# Substitutions in a minibinder against ribonuclease VapC

The target is ribonuclease VapC from Actinomycetes: MRLYVDSSALIKRVIVEEESAELVDFLDVHYQQGDLLASSSLALVEVSRAVLARVKSPAGAGDLIDGAMSGVDERPMTAEVVSVARRIEPLILRSLDALHLATAVLIDADLVVTYDDRLADACRRNSLAVESPGRN

The starting minibinder is: MTERERDARRLRRIKIKAQALIGLVEDLIPDGVDPADLRKARRLYNEVMDAESAEEGQRRFEELRAFAAYVMAKVAAQQ

Folding the sequences together gives this model.
């Protein structure tokens, strides 16, 4: 399977939050099955900013960012990604969420892993399966 | 989820990608897309949208994608 993992999920890999244990276990099961992790090149920006905003010292932030992105195939922001994002419904979706959704569609992701409710709803509307491990 | 439901979901996503490709070709109209190329691109797009299975849709999508790439390259060479 190919899993698209957005920044909200990637952050939980390295910054302990309520769902982090369930997320890490979920990704490990898929990894052991030979499943592939992918995200957008935007995810590196979002993860970097989230890590830097949360650490008390910038020392070691690079290791956390590398950990969050570990094993993730970062997909580029192509003209096709932009074209899908410009047009994909629902049209009220925020631009960054539209770019994540567009990337997931274009790589033919089997599953989207996210904790962003807006992205999750948009994925379901576009026939993409969604998981948010540990969330009810 | 049944095989029919999985097929329908894949087909829907193929059609989303086709809409994006025809959009890229149409964005080039002000840059001087050959009218015959535009007509062919639109016909190939409509064939994708008329597909009734993911297998048929994927085959037609690949033809549209190849032709759209040709049109984009042709317009770029005119610059």
């Amino acid at each position: 399977m190919r899993l698209y993992v957005d920044s909200s999920a990637l952050i939980k890999r390295v910054i302990v939050e309520e769902e982090s244990a369930e997320l890490v276990d979920f990704l490990d099961v898929h990894y052991q099955q030979g499943d592939l992790l992918a995200s957008s090149s935007l995810a590196l920006v979002e993860v970097s900013r989230a890590v830097l905003a949360r650490v008390k010292s910038p020392a070691g932030a690079g290791d956390l960012i590398d950990g969050a992105m570990s094993g993730v195939d970062e997909r580029p922001m192509t003209a096709e990604v932009v074209s899908v994002a410009r047009r994909i419904e629902p049209l009220i979706l925020r631009s960054l969420d539209a770019l994540h959704l567009a990337t997931a569609v274009l790589i033919d992701a089997d599953l989207v892993v996210t904790y962003d409710d807006r992205l999750a709803d948009a994925c379901r509307r576009n026939s993409l399966a969604v998981e948010s491990p540990g969330r009810n | 989820m049944t095989e029919r439901e999985r097929d329908a979901r894949r087909l829907r996503r193929i059609k989303i990608k086709a809409q994006a490709l025809i959009g890229l070709v149409e964005d080039l109209i002000p840059d001087g897309v050959d009218p015959a190329d535009l007509r062919k691109a639109r016909r190939l797009y409509n064939e994708v949208m008329d597909a009734e299975s993911a297998e048929e849709g994927q085959r037609r999508f690949e033809e549209l994608r190849a032709f759209a790439a040709y049109v984009m390259a042709k317009v770029a060479a005119q610059q």

Every structure and every effect on binding described here is a computational prediction, not a measurement.

1. In the binder's first helix, R9 rests against target S127. Does R9A compromise recognition of the target? No, predicted recognition improves. Alanine only grazes S127, and binder I16 loses its contact with target N126, so the contacts do not explain the gain. This variant becomes the template, the best design so far, on which the next substitution is made.

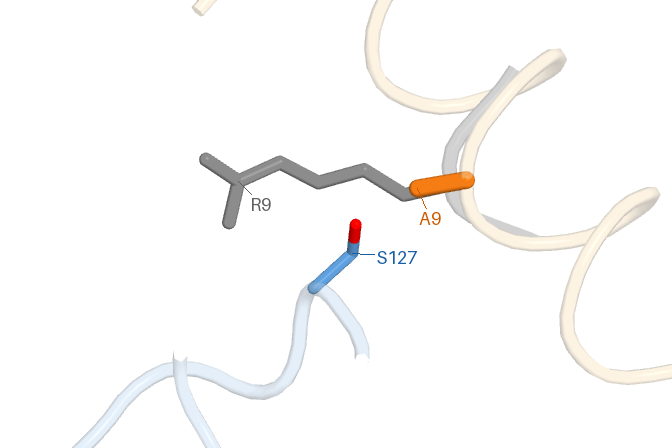
R9A beside target S127, with the old side chain in gray, the new one in orange and the target in blue. Each close-up shows one of several predicted models, with close polar atoms joined by dashes; the text goes by what most predictions agree on, which may be fewer bonds.

2. Binder R12 hydrogen-bonds to S127, in a target loop. Could R12H weaken the interaction? Unlikely; it should strengthen it. Histidine lies against the neighboring target residue N126 and hydrogen-bonds to it, suggesting that a compact polar ring fits here better than a long, flexible chain. R12H joins the template.

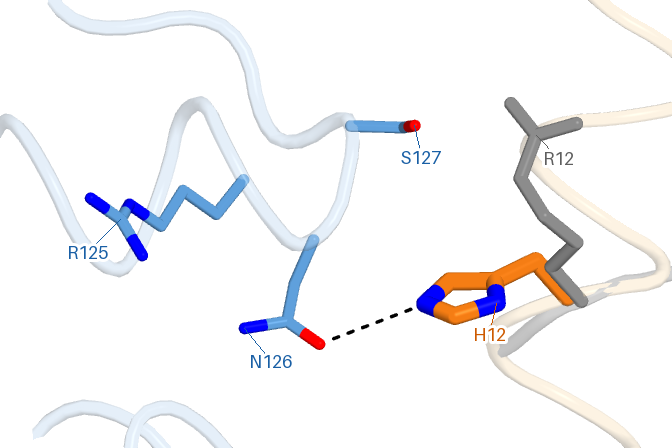
R12H with target R125, N126 and S127.

3. Binder K17 lies across target V105 and L106 and forms a salt bridge with D108. What is your best estimate: does K17H strengthen, weaken or preserve binding? It weakens it greatly, by this prediction. Histidine keeps L106 and hydrogen-bonds to target E80, while binder I16 gains contacts with target V84, V105 and N126. These apparently cannot replace lysine's charge pairing with D108.

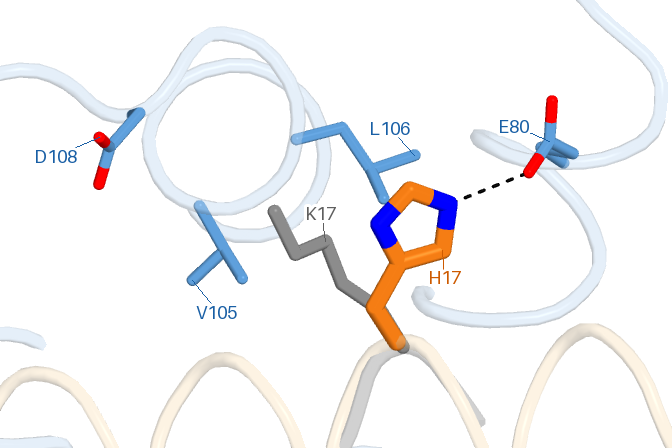
K17H with target E80, V105, L106 and D108.

4. Farther along the first helix, D27 forms a salt bridge with target R86. Would you rate D27Y as positive, negative or null for affinity? Strongly negative, the prediction says. Tyrosine finds no stable partner, and binder R13 and L21 lose touch with target V105 and E80, respectively. Removing the negative charge opposite an arginine is the likely cause.

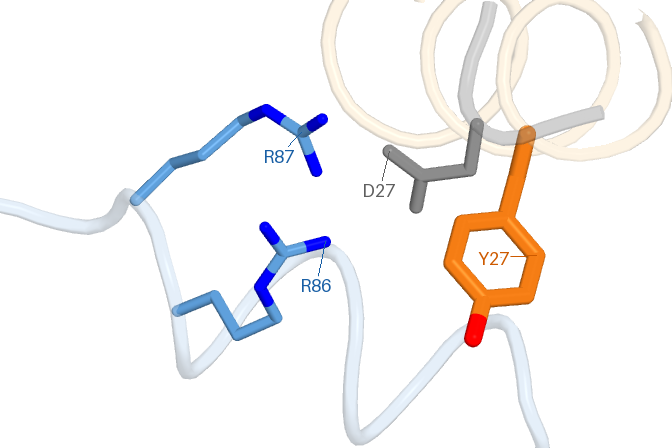
D27Y with target R86 and R87.

5. The template still has K17, touching target V105, L106 and D108. Which direction does binding move with K17M? Sharply downward, as modelled. Methionine keeps the hydrophobic contacts but cannot form the salt bridge. Binder R13 pairs with D108 instead, and binder H12 loses its hydrogen bond to target N126. The charge seems to be needed at position 17 itself.

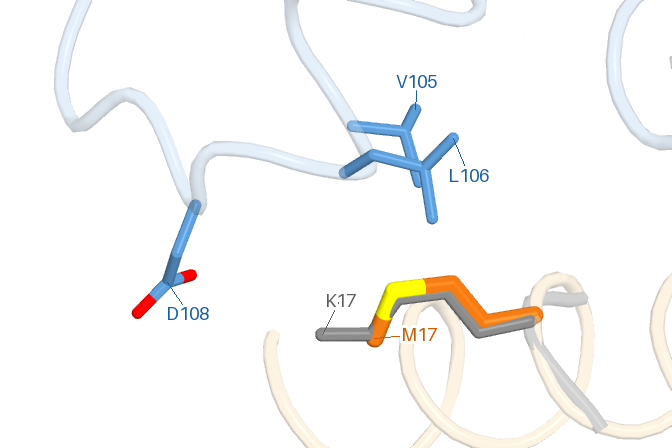
K17M with target V105, L106 and D108.

6. Binder I16 nestles against I88, in a target loop. Does I16F compromise recognition? Yes, predicted recognition is severely compromised. The binder cannot be placed reliably on the target, so there are no new contacts to interpret. The rigid aromatic ring may be too large for the space.

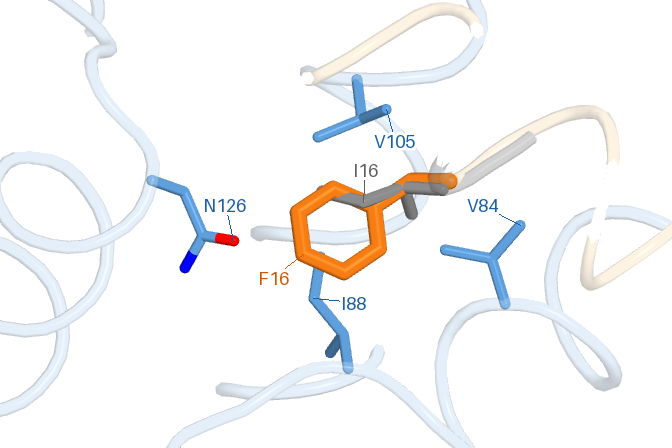
I16F with target V84, I88, V105 and N126.

7. Binder G23 only brushes target R87. Could G23A weaken the interaction? Unlikely; it is expected to stay similar. The added methyl group meets R87, while binder H12 loses its hydrogen bond to target N126, and the changes may offset each other. The template keeps glycine.

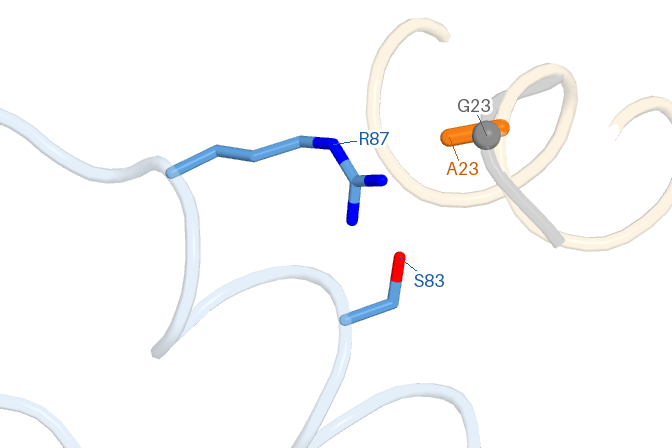
G23A with target S83 and R87.

8. Binder H12 leans on target N126 and hydrogen-bonds to it. Would you estimate that H12S strengthens, weakens or preserves binding? It weakens it, by the computed estimate. Serine makes no lasting contact, and binder I16 parts from target I88. Although serine can form hydrogen bonds, it is probably too short to reach a partner here.

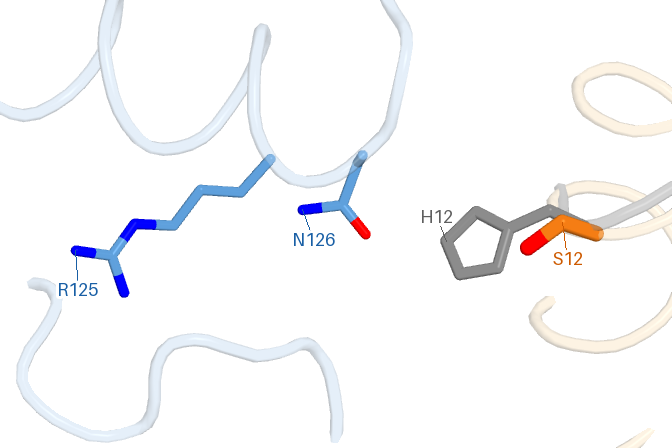
H12S with target R125 and N126.

9. Binder A20 sits against S83 and V84 on a target helix, with a backbone hydrogen bond to S83. Is A20L positive, negative or null for affinity? Negative, most likely, and by a large predicted margin. No trustworthy bound arrangement emerges. Where the helices approach so closely, leucine plausibly has no room.

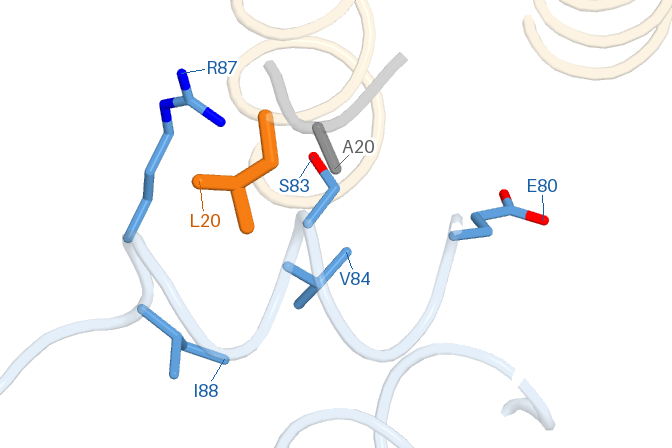
A20L with target E80, S83, V84, R87 and I88.

10. Binder Q19 makes only glancing contact with target R87. Which way does binding move with Q19W? Downward, in the prediction. Tryptophan does settle against R87, so the contacts alone do not explain the loss. Perhaps a large hydrophobic ring suits the edge of the interface less well than polar glutamine.

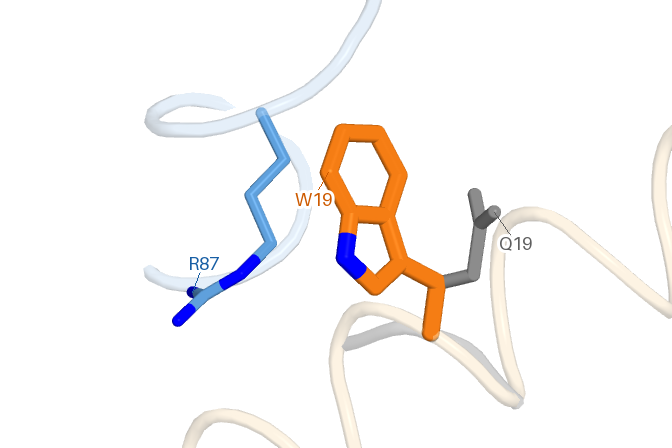
Q19W with target R87.

11. The template retains A20, touching target S83 and V84. Does A20G compromise recognition? No, recognition is predicted to improve. Glycine gives up the side-chain packing but keeps the backbone hydrogen bond to S83, and binder I16 regains target N126. Glycine usually destabilizes a helix, but a closer fit may outweigh that cost here. A20G is carried forward.

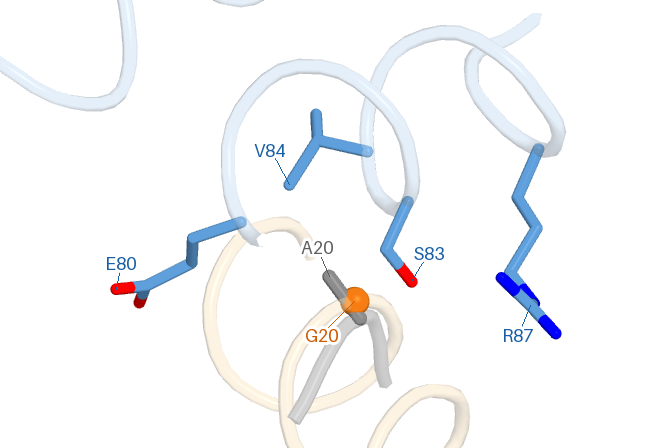
A20G with target E80, S83, V84 and R87.

12. Binder K17 still spans target V105 and L106 to pair with D108. Could K17V weaken the interaction? Yes, it is expected to. Valine touches only L106, and binder R13 loses target V105. Like histidine and methionine, valine lacks the salt bridge, the probable common fault, though the contacts do not show why its penalty is smaller.

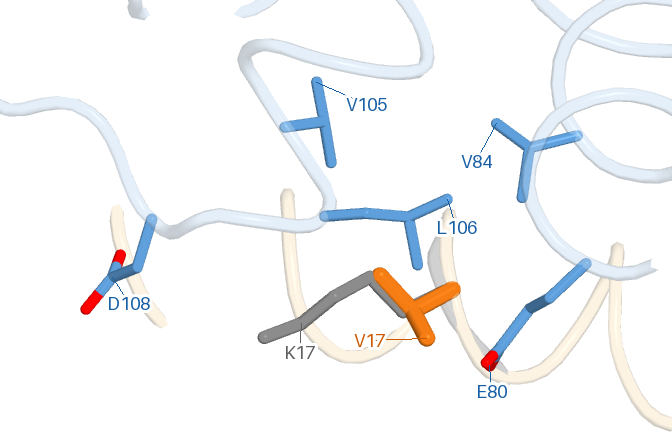
K17V with target E80, V84, V105, L106 and D108.

13. Binder A9 scarcely reaches target S127. What is your estimate for restoring arginine with A9R: is binding strengthened, weakened or preserved? Preserved, by this prediction. Binder R9, H12 and R13 all gather against S127, with H12 shifting its hydrogen bond there from target N126, and R13 leaving target V105. Comparison with step 1 suggests that the effect of position 9 depends on the surrounding sequence. The template keeps alanine.

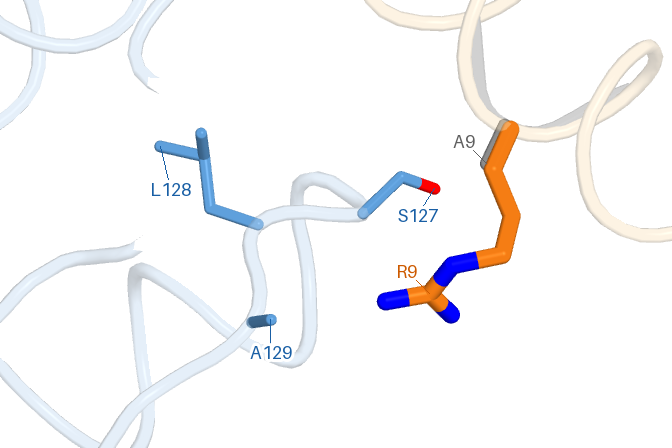
A9R with target S127, L128 and A129.

14. Binder G23 now skims target S83 and R87. How would you rate G23W for affinity: positive, negative or null? Negative, as computed. Tryptophan contacts R87, as alanine does in step 7 without penalty, so its bulk is the more likely problem.

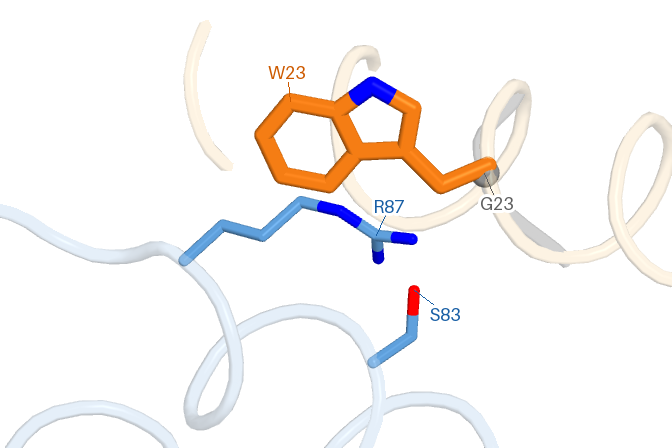
G23W with target S83 and R87.

15. Binder L21 lies just within reach of E80, on a target helix. Which direction does binding move with L21N? Upward, as modelled. Asparagine fits against E80 and hydrogen-bonds to it. An amide is probably a better neighbor for this carboxylate than a hydrocarbon is. L21N enters the template.

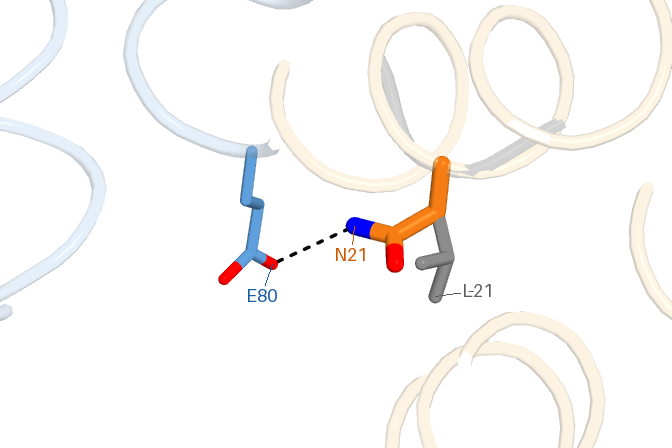
L21N with target E80.

16. Binder I16 touches target I88 and N126. Does I16L compromise recognition? No, predicted recognition is essentially unaffected. Leucine keeps those contacts and adds target V105. Set beside I16F, this suggests that size matters more here than where the side chain branches. The template keeps isoleucine.

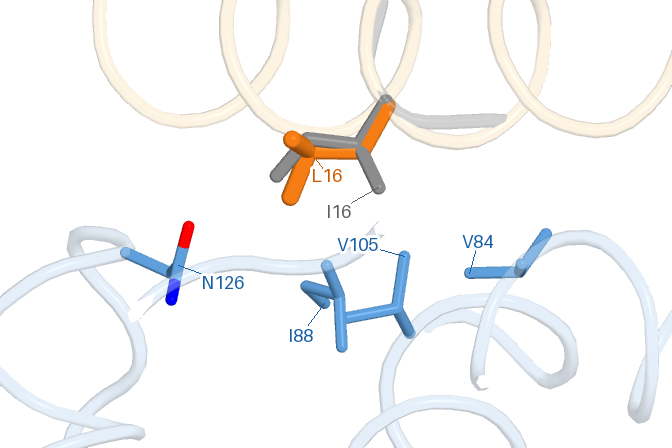
I16L with target V84, I88, V105 and N126.

The best design overall carries R9A, R12H, A20G and L21N, and is predicted to bind far better than the start: MTERERDAARLHRIKIKAQGNIGLVEDLIPDGVDPADLRKARRLYNEVMDAESAEEGQRRFEELRAFAAYVMAKVAAQQ

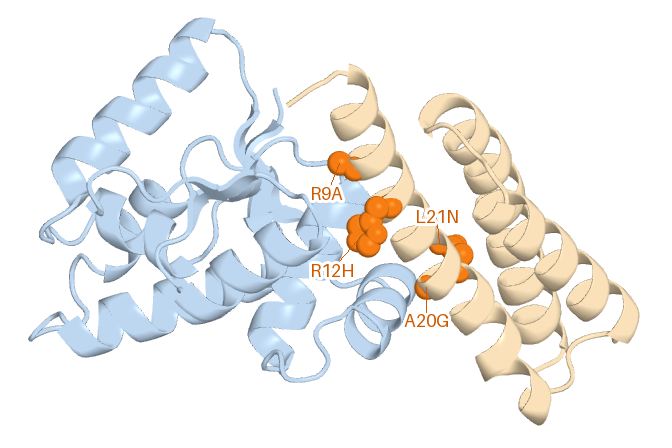
The whole final complex, with the target in pale blue, the binder in pale orange and side chains that differ from the start as orange spheres.

The predictions favor a binder whose first helix meets this target with matched charges: lysine at 17, reaching over target V105 and L106 to D108, and aspartate at 27, facing target R86 and R87. They also favor glycine at 20 against target S83, a medium aliphatic side chain at 16 against target I88, and polar groups able to hydrogen-bond, with histidine at 12 for target N126 and asparagine at 21 for target E80.

Other binder residues share the modelled interface but are not varied. R13 touches target V105 and L128 and hydrogen-bonds to the S127 backbone, L24 covers target A79, E80 and S83, and R65, on the third helix, forms a salt bridge with target E80.

The predictions argue against removing the charge at binder position 17 or 27, shortening 12 to serine, enlarging 20, or placing large aromatic rings at 16, 19 or 23, even where a ring adds contact.